# Editing a minibinder against the reductase component of p-hydroxyphenylacetate 3-hydroxylase

How does a small helical protein cover a surface where nonpolar side chains lie among histidines, charged groups and exposed backbone? Burying hydrocarbon is generally favorable, but a polar group that loses its water needs a new partner. A 74-residue minibinder faces this problem on the reductase component of bacterial p-hydroxyphenylacetate 3-hydroxylase. All structures and binding effects described here are computed, and none is measured.

Target sequence: MTHAPRTVDAAAFREAMARFASGVTVVTARSARDGRLAGFTASAFSSLSLDPPLVLVCLDRRADSYRVFSEAEAMAVSVLAHGQHDLALHFASKGIDKFSGRALERGEATGLPLIPGALAHIECAMHDRLEGGDHVILVGRVLRAAVGEGEPLVHYNRAFGRFVRG

Starting binder: SGELDDIAEQAIDYYERELEEDPDDEYLQESLEIAREYRDASPEEKEKYENPEESEPFWSAAFNAIMGESGQIN

Modelled complex:
């Protein structure tokens, strides 16, 4: 007889994850099927590999953007600067037009929207999509990486903050 | 602005639902209070909320509500 797997208390899990300080990113893509744009705010972003150069982001399967990302051949990541709180909320929101009326840059490698003034732009070919429970892990092979100036928008323990050198 | 008004209403709805499941959670109680403060503020008082550095608790509470509603963990 095997024992059923334990499941951690959801509140305990969220509280523990809140203690991992992160930056904030905006991720964009375009559907290869119909050309529609999508974007979402993510803190679940990580480097993955140097050779080949890979990154990952995690996207909820129920997100409005899920279809576009499932059909996309590329994605672009903008690492937000301190002071870009409005963009973090904007791209996290549901049921709004995220792209009309915004002066966004276009990626040199992908043509995808980039957040002007971000600390970094990372443009990727879509490398793989991996199952991760209620999320998909989007793995990107990095085609271009560029950096800007500024300080990060930090999120820690359920609060926006800024980086202070220690 | 009207966008912040909409965001505040979404945050209030989110925190009210979460408090039904966990009524004694101090974080949820404080976050709901913060969102209601914005909702109940005069138009003149709301102007300061346009600057996140002057109104960080509201921006944080709103962001966490939107991210929580979308299923993101952190």
């Amino acid at each position: 007889m095997t024992h059923a797997p334990r499941t951690v208390d959801a509140a305990a899990f969220r509280e523990a994850m809140a203690r991992f300080a992160s930056g904030v990113t905006v991720v964009t893509a375009r559907s290869a099927r119909d050309g529609r744009l999508a974007g979402f705010t993510a803190s679940a972003f990580s480097s993955l590999s140097l050779d080949p150069p890979l990154v990952l982001v995690c996207l909820d399967r129920r997100a409005d953007s899920y279809r576009v990302f499932s059909e996309a051949e590329a994605m672009a990541v903008s690492v937000l600067a301190h002071g870009q709180h409005d963009l973090a909320l904007h791209f996290a929101s549901k049921g709004i037009d995220k792209f009309s009326g915004r002066a966004l840059e276009r990626g040199e490698a992908t043509g995808l929207p980039l957040i002007p003034g971000a600390l970094a732009h990372i443009e990727c070919a879509m490398h793989d999509r991996l199952e991760g429970g209620d999320h998909v892990i989007l793995v990107g092979r990095v085609l271009r990486a560029a950096v800007g100036e500024g300080e990060p928008l930090v999120h820690y323990n359920r609060a926006f903050g800024r980086f202070v050198r220690g | 602005s009207g966008e912040l008004d909409d965001i505040a209403e979404q945050a209030i709805d989110y925190y009210e639902r979460e408090l039904e499941e966990d009524p004694d959670d101090e974080y949820l109680q404080e976050s709901l209070e913060i969102a209601r403060e914005y909702r109940d503020a005069s138009p003149e008082e709301k102007e300061k909320y346009e600057n996140p550095e002057e109104s960080e608790p509201f921006w944080s509470a709103a962001f966490n509500a939107i991210m929580g509603e979308s299923g993101q963990i952190n």

The binder meets the target mainly through helix 4, with further contacts from helices 1 and 2 and the C-terminal loop. Each variant makes one edit to the running best, which is initially the starting binder.

## E3→M

Binder E3, in helix 1, only grazes target H90. The calculation favors methionine here, and E3→M enters the running best. M3 has no persistent target contact, although the backbone of binder G71 gains a hydrogen bond to target H135. The local contacts do not explain the improvement.

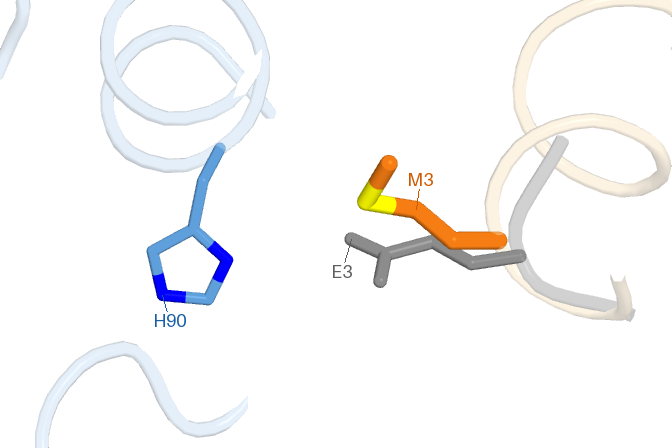
E3→M beside target H90, with the old side chain in gray, the new one in orange and target residues in blue. Dashes in these pictures mark polar contacts in a single prediction; the text goes by what most predictions agree on, which may be fewer bonds.

## Y27→F

Binder Y27, in helix 2, rests against target R158, and this edit removes its hydroxyl. The calculation has no clear preference, so Y27 stays. Phenylalanine meets R158 too, suggesting that the ring is enough for this contact.

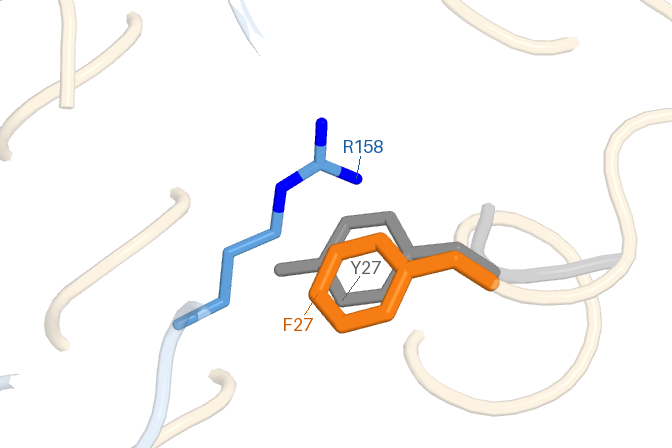
Y27→F with target R158.

## W59→Q

In helix 4, binder W59 spreads across target H85, D86, L89 and F160. Glutamine is disfavored by the calculation and is not kept. Of those partners it retains only F160. New contacts elsewhere, from binder M3 to target H90 and from the binder Q72 backbone to target R14, apparently cannot make up for the broad indole surface.

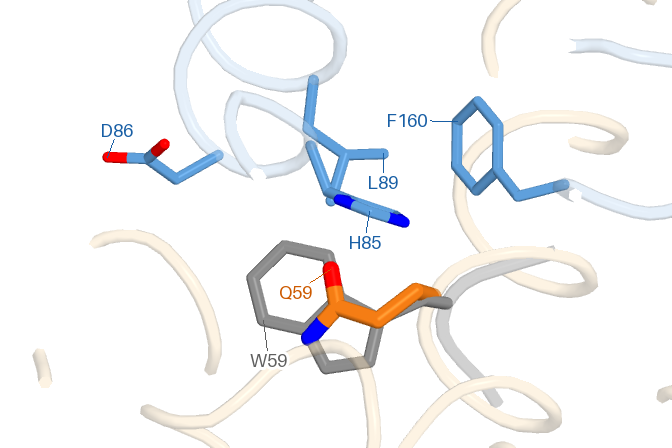
W59→Q with target H85, D86, L89 and F160.

## F63→Y

Binder F63, a turn further along helix 4, nestles among target T41, A88, L89, H155 and F160. Tyrosine comes out about even, leaving the running best unchanged. Its ring keeps the same neighbors, so the hydroxyl seems to be accommodated. Binder M67 loses contact with target T41, and the bond from binder G71 to target H135 disappears, with no clear net cost.

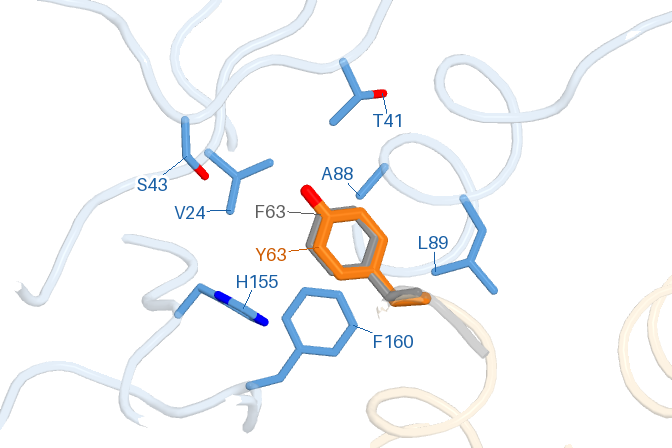
F63→Y among target residues including T41, A88, L89, H155 and F160.

## W59→M

A flexible, nonpolar chain replaces the binder tryptophan that covers target H85, D86, L89 and F160. The calculation disfavors this variant, and W59 remains. Methionine reaches H85 and F160 but misses D86 and L89, which suggests that hydrophobicity cannot substitute for breadth. The binder's M67 and G71 also lose their contacts with target T41 and H135, while its M3 picks up target H90.

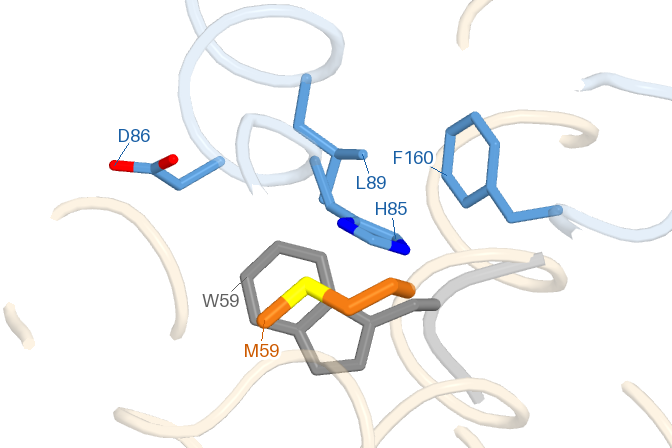
W59→M with target H85, D86, L89 and F160.

## S70→N

At the end of helix 4, binder S70 makes only glancing contact with target D60. Asparagine is favored by the calculation and joins M3 in the running best. N70 forms a hydrogen bond to the backbone of target A92. Its longer side chain probably spans a gap that serine cannot, showing how even a nonpolar target residue can offer a polar partner through its main chain.

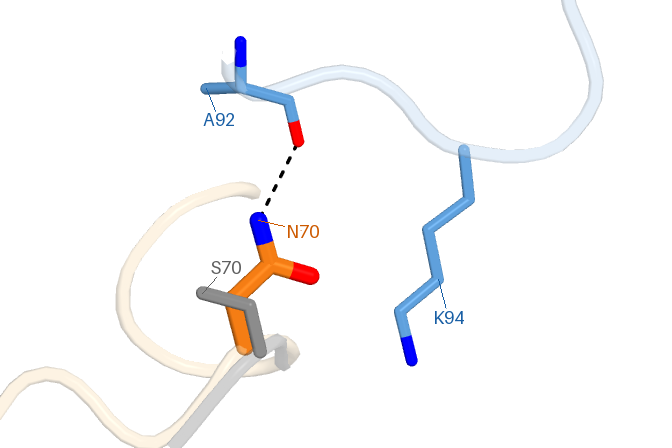
S70→N near target A92 and K94.

## F63→Y alongside N70

With N70 in place, tyrosine again replaces binder F63 amid target T41, A88, L89, H155 and F160. The variant is neither favored nor disfavored, and F63 stays. The contacts are preserved, and the hydroxyl appears to add nothing useful.

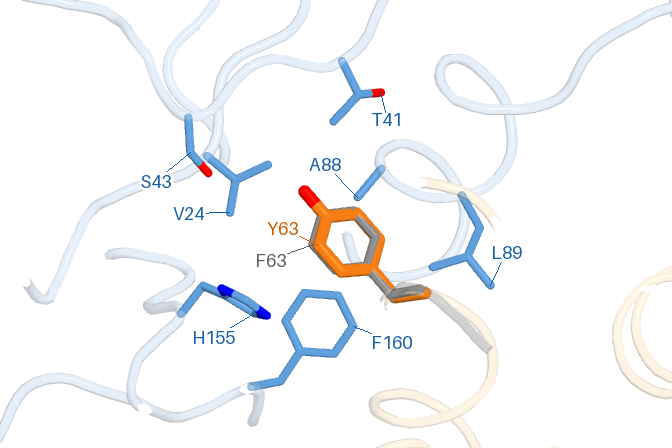
F63→Y with nearby target residues including T41, L89, H155 and F160.

## W59→L

This edit puts a branched aliphatic side chain where binder W59 lies over target H85, D86, L89 and F160. Leucine is disfavored and set aside. Like methionine, it touches only H85 and F160, and binder E53 also loses its hydrogen bond to target H82. Glutamine, methionine and leucine all give up D86 and L89, pointing to the indole's reach as its likely advantage.

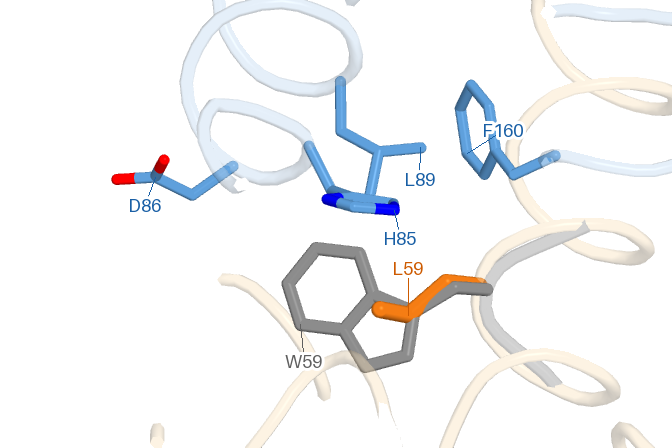
W59→L with target H85, D86, L89 and F160.

## Q72→M

Binder Q72, in the C-terminal loop, just brushes target S43. The calculation is indifferent to methionine, so Q72 is retained. M72 does settle against target H155, but ordering a flexible side chain on a loop may cost as much as that contact returns.

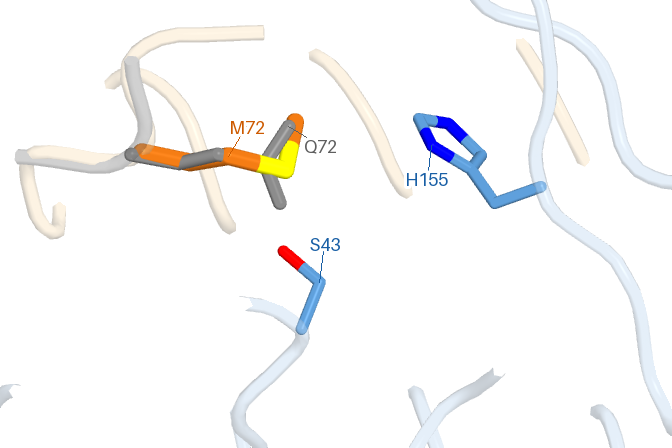
Q72→M with target S43 and H155.

## F63→L

Leucine keeps binder position 63 nonpolar while removing the ring that contacts target T41, A88, L89, H155 and F160. The calculation strongly disfavors it, and F63 remains. L63 no longer reaches T41 or H155. Binder E53 loses its bond to target H82, and binder W59 and S60 lose contact with target F160 and A159, respectively. Despite new contacts from binder M67 and Q72, an underfilled pocket seems to unsettle the helix.

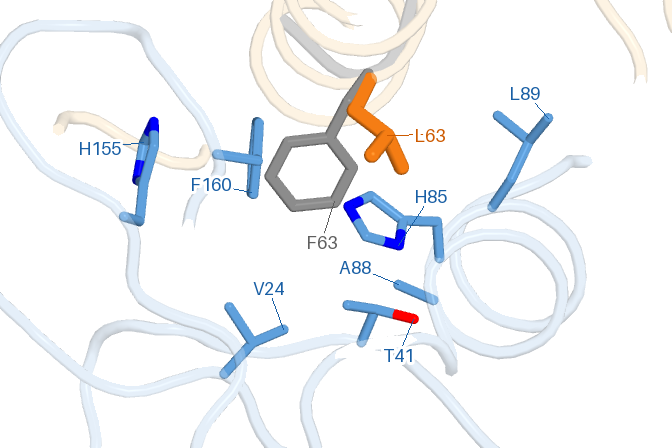
F63→L among target residues including T41, A88, L89, H155 and F160.

## F63→V

Small, beta-branched valine replaces binder F63 in the pocket lined by target T41, A88, L89, H155 and F160. This variant is heavily disfavored and is dropped. The model cannot place it reliably, so there are no new contacts to interpret. Lost volume and valine's low helix propensity are plausible causes.

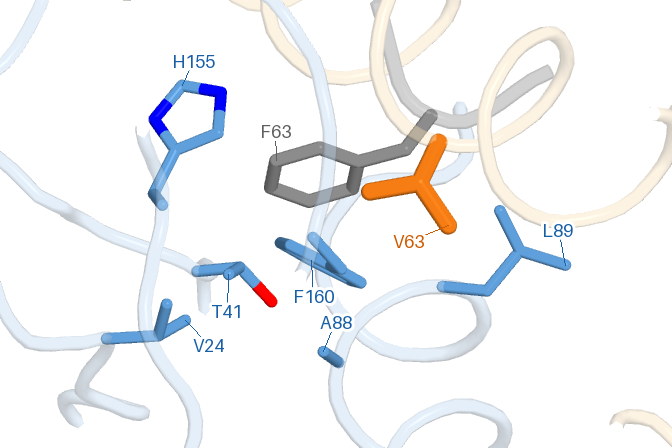
F63→V with target V24, T41, A88, L89, H155 and F160.

## S60→A

Binder S60, in helix 4, touches target A159 and hydrogen-bonds to the backbone of target F160. Alanine leaves the computed result essentially unchanged, so serine stays. A60 keeps the A159 contact, while binder E56 now bonds to the F160 backbone, possibly compensating for the missing hydroxyl.

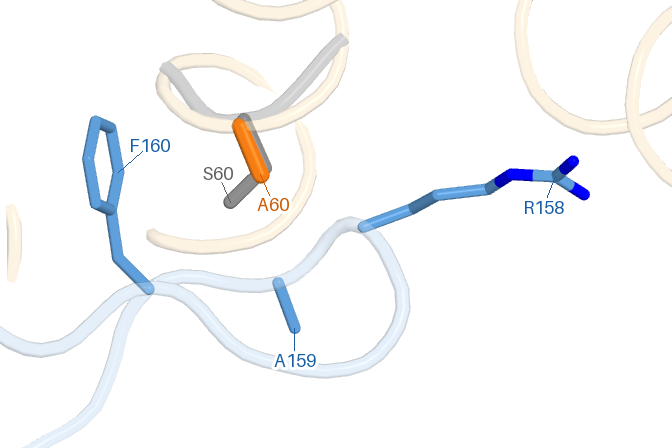
S60→A with target R158, A159 and F160.

## N70→F

Binder N70 hydrogen-bonds to the backbone of target A92, and this edit exchanges its amide for a phenyl ring. The variant is strongly disfavored by the calculation, and N70 is kept. F70 leans on target K94 and cannot make the backbone bond. The penalty probably reflects both that loss and the placement of a bulky nonpolar group in polar surroundings.

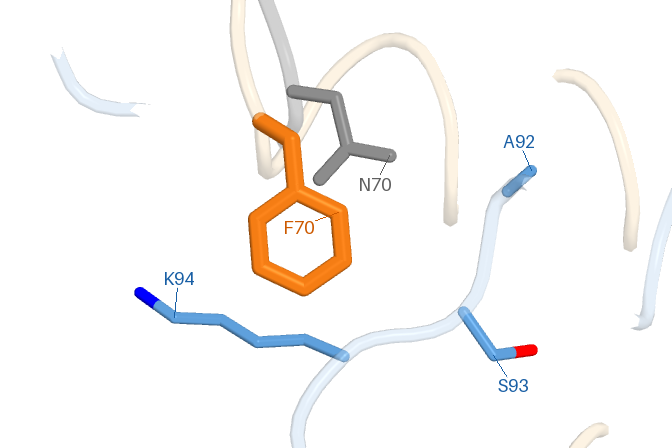
N70→F with target A92, S93 and K94.

## E53→R

Early in helix 4, binder E53 lies against target H82, hydrogen-bonds to it and forms a salt bridge with target R162. The calculation disfavors reversing its charge, so glutamate stays. Arginine preserves both interactions with H82 but loses the salt bridge, making the charge pairing with R162 the likely difference.

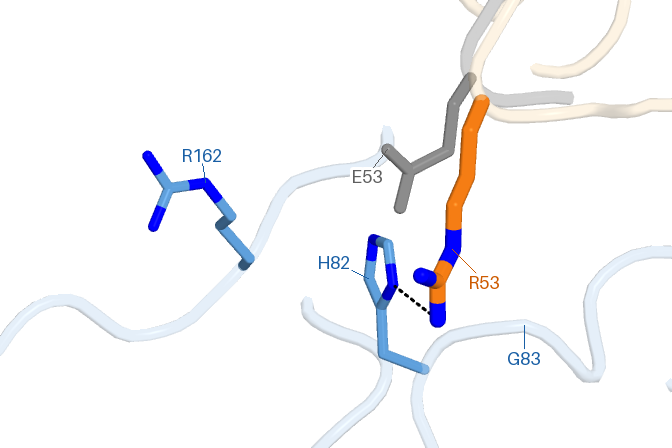
E53→R with target H82, G83 and R162.

## Y27→F alongside N70

Binder Y27, still against target R158, loses its hydroxyl in a design that now carries N70. The calculation again finds little difference, and the running best stands. F27 maintains the contact, consistent with either ring serving beside the arginine.

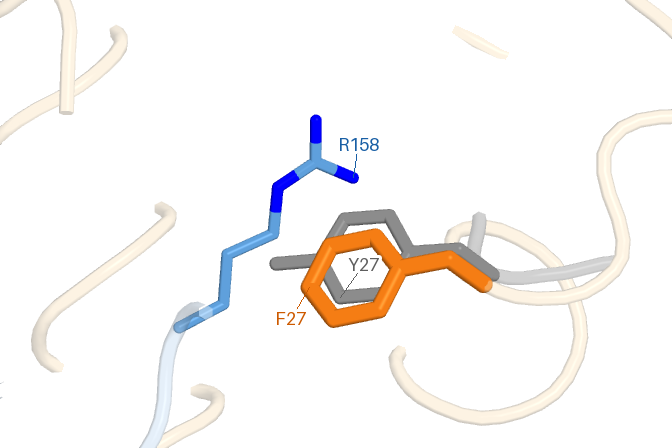
Y27→F beside target R158.

## P52→T

Binder P52 sits near the start of helix 4, touching target H85. Threonine is disfavored and is not carried forward. It also touches H85, so the contacts leave the result unexplained. Proline's restricted backbone may help set the beginning of the helix.

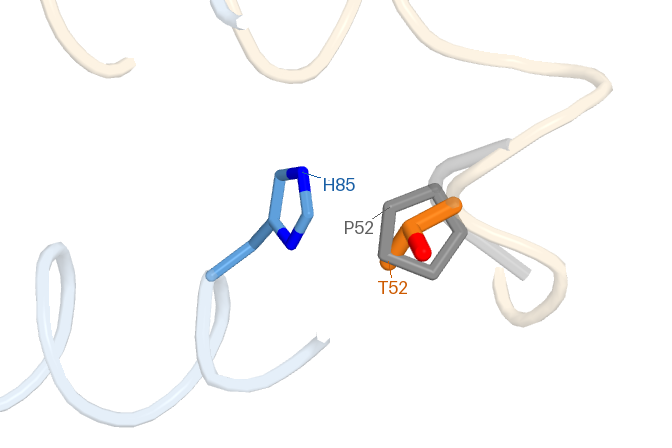
P52→T with target H85.

## F63→H

Histidine brings a smaller, polar aromatic ring to the place where binder F63 meets target T41, A88, L89, H155 and F160. It is disfavored by a wide margin, and F63 stays. H63 hydrogen-bonds to target H155 and the R158 backbone and touches R158 and F160, but leaves T41, A88 and L89. Binder Y27, E53 and W59 lose contacts while helix 1 gains some. The new polar bonds apparently do not repay the lost nonpolar burial.

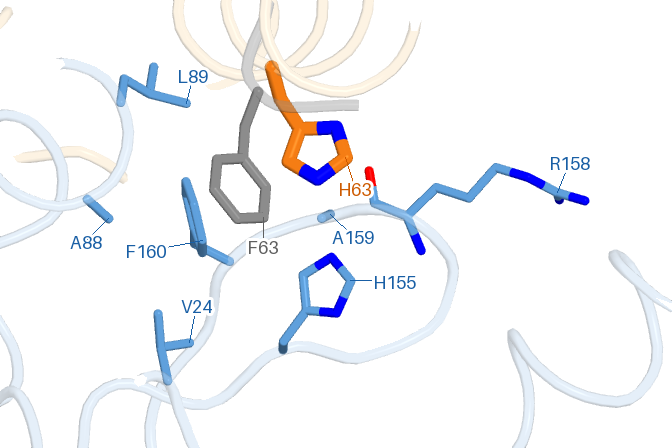
F63→H among target residues including A88, L89, H155, R158 and F160.

## F63→I

Isoleucine, nonpolar and beta-branched, replaces the binder ring surrounded by target T41, A88, L89, H155 and F160. The calculation strongly disfavors the edit, and it is discarded. Like leucine, I63 misses T41 and H155. Binder A62 gains contact with target L89, and the binder N74 backbone bonds to target H155, but these seem a poor exchange for a filled pocket.

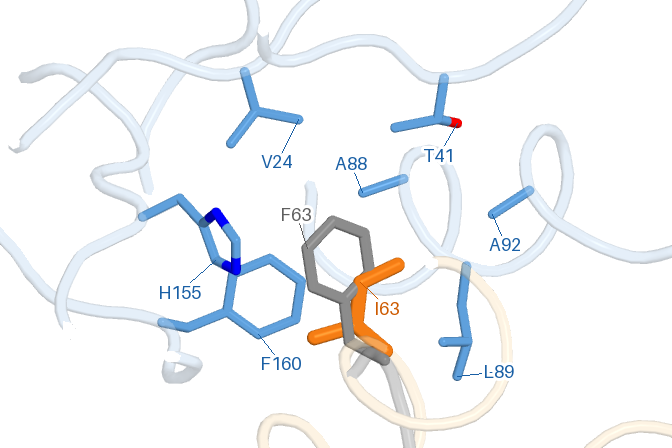
F63→I among target residues including T41, A88, L89, H155 and F160.

## D6→R

Binder D6, in helix 1, has no lasting contact with the target. Arginine is favored by the calculation and becomes part of the running best. R6 hydrogen-bonds to target S93 and lies against target I96. Its length probably brings both a polar tip and a hydrocarbon stem within reach of a surface too distant for aspartate.

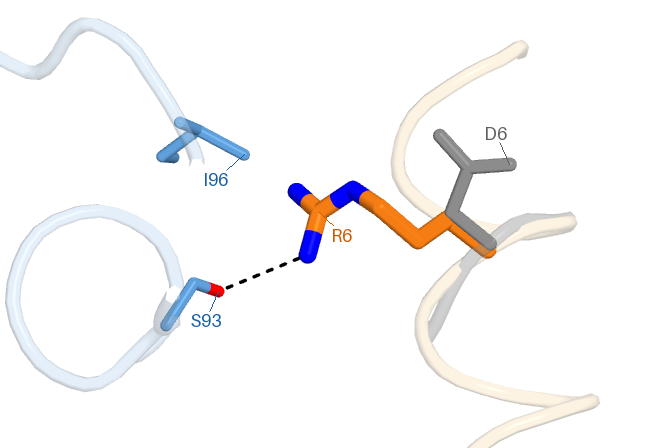
D6→R with target S93 and I96.

## The design with E3→M, D6→R and S70→N

The overall best sequence: SGMLDRIAEQAIDYYERELEEDPDDEYLQESLEIAREYRDASPEEKEKYENPEESEPFWSAAFNAIMGENGQIN

The calculation strongly favors this design over the starting binder, and its interface is predicted with confidence. R6 and N70 add hydrogen bonds around the original core. M3 now touches target D86, a contact it lacks when first introduced.

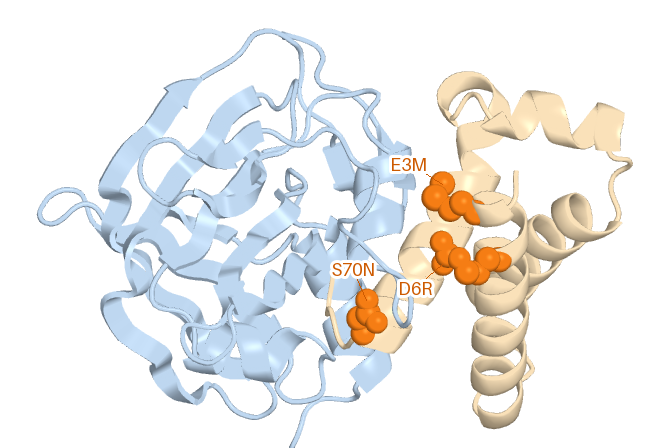
The whole final complex, with the target in pale blue, the binder in pale orange and the side chains from E3→M, D6→R and S70→N as orange spheres.

## What this target wants from a binder

The predictions favor an interface built on two aromatic residues of binder helix 4. Position 63 does best with a six-membered ring, phenylalanine or tyrosine, that reaches target T41 and H155 as well as A88, L89 and F160. Position 59 does best with tryptophan, broad enough to include target D86 and L89.

Around this core, the predictions favor binder glutamate at 53 opposite target R162, asparagine at 70 for the target A92 backbone, and arginine at 6 beside target S93 and I96. Proline at 52 and methionine at 3 are preferred for less evident reasons. Binder positions 27, 60 and 72 tolerate the replacements tried. Binder N64 supplies hydrogen bonds, and I7, I66, M67 and I73 supply nonpolar contacts, but no variant tests their importance.

For predicted affinity, the edits most worth avoiding are aliphatic residues or histidine at binder position 63 and phenylalanine at 70, followed by smaller side chains at 59, charge reversal at 53 and threonine at 52.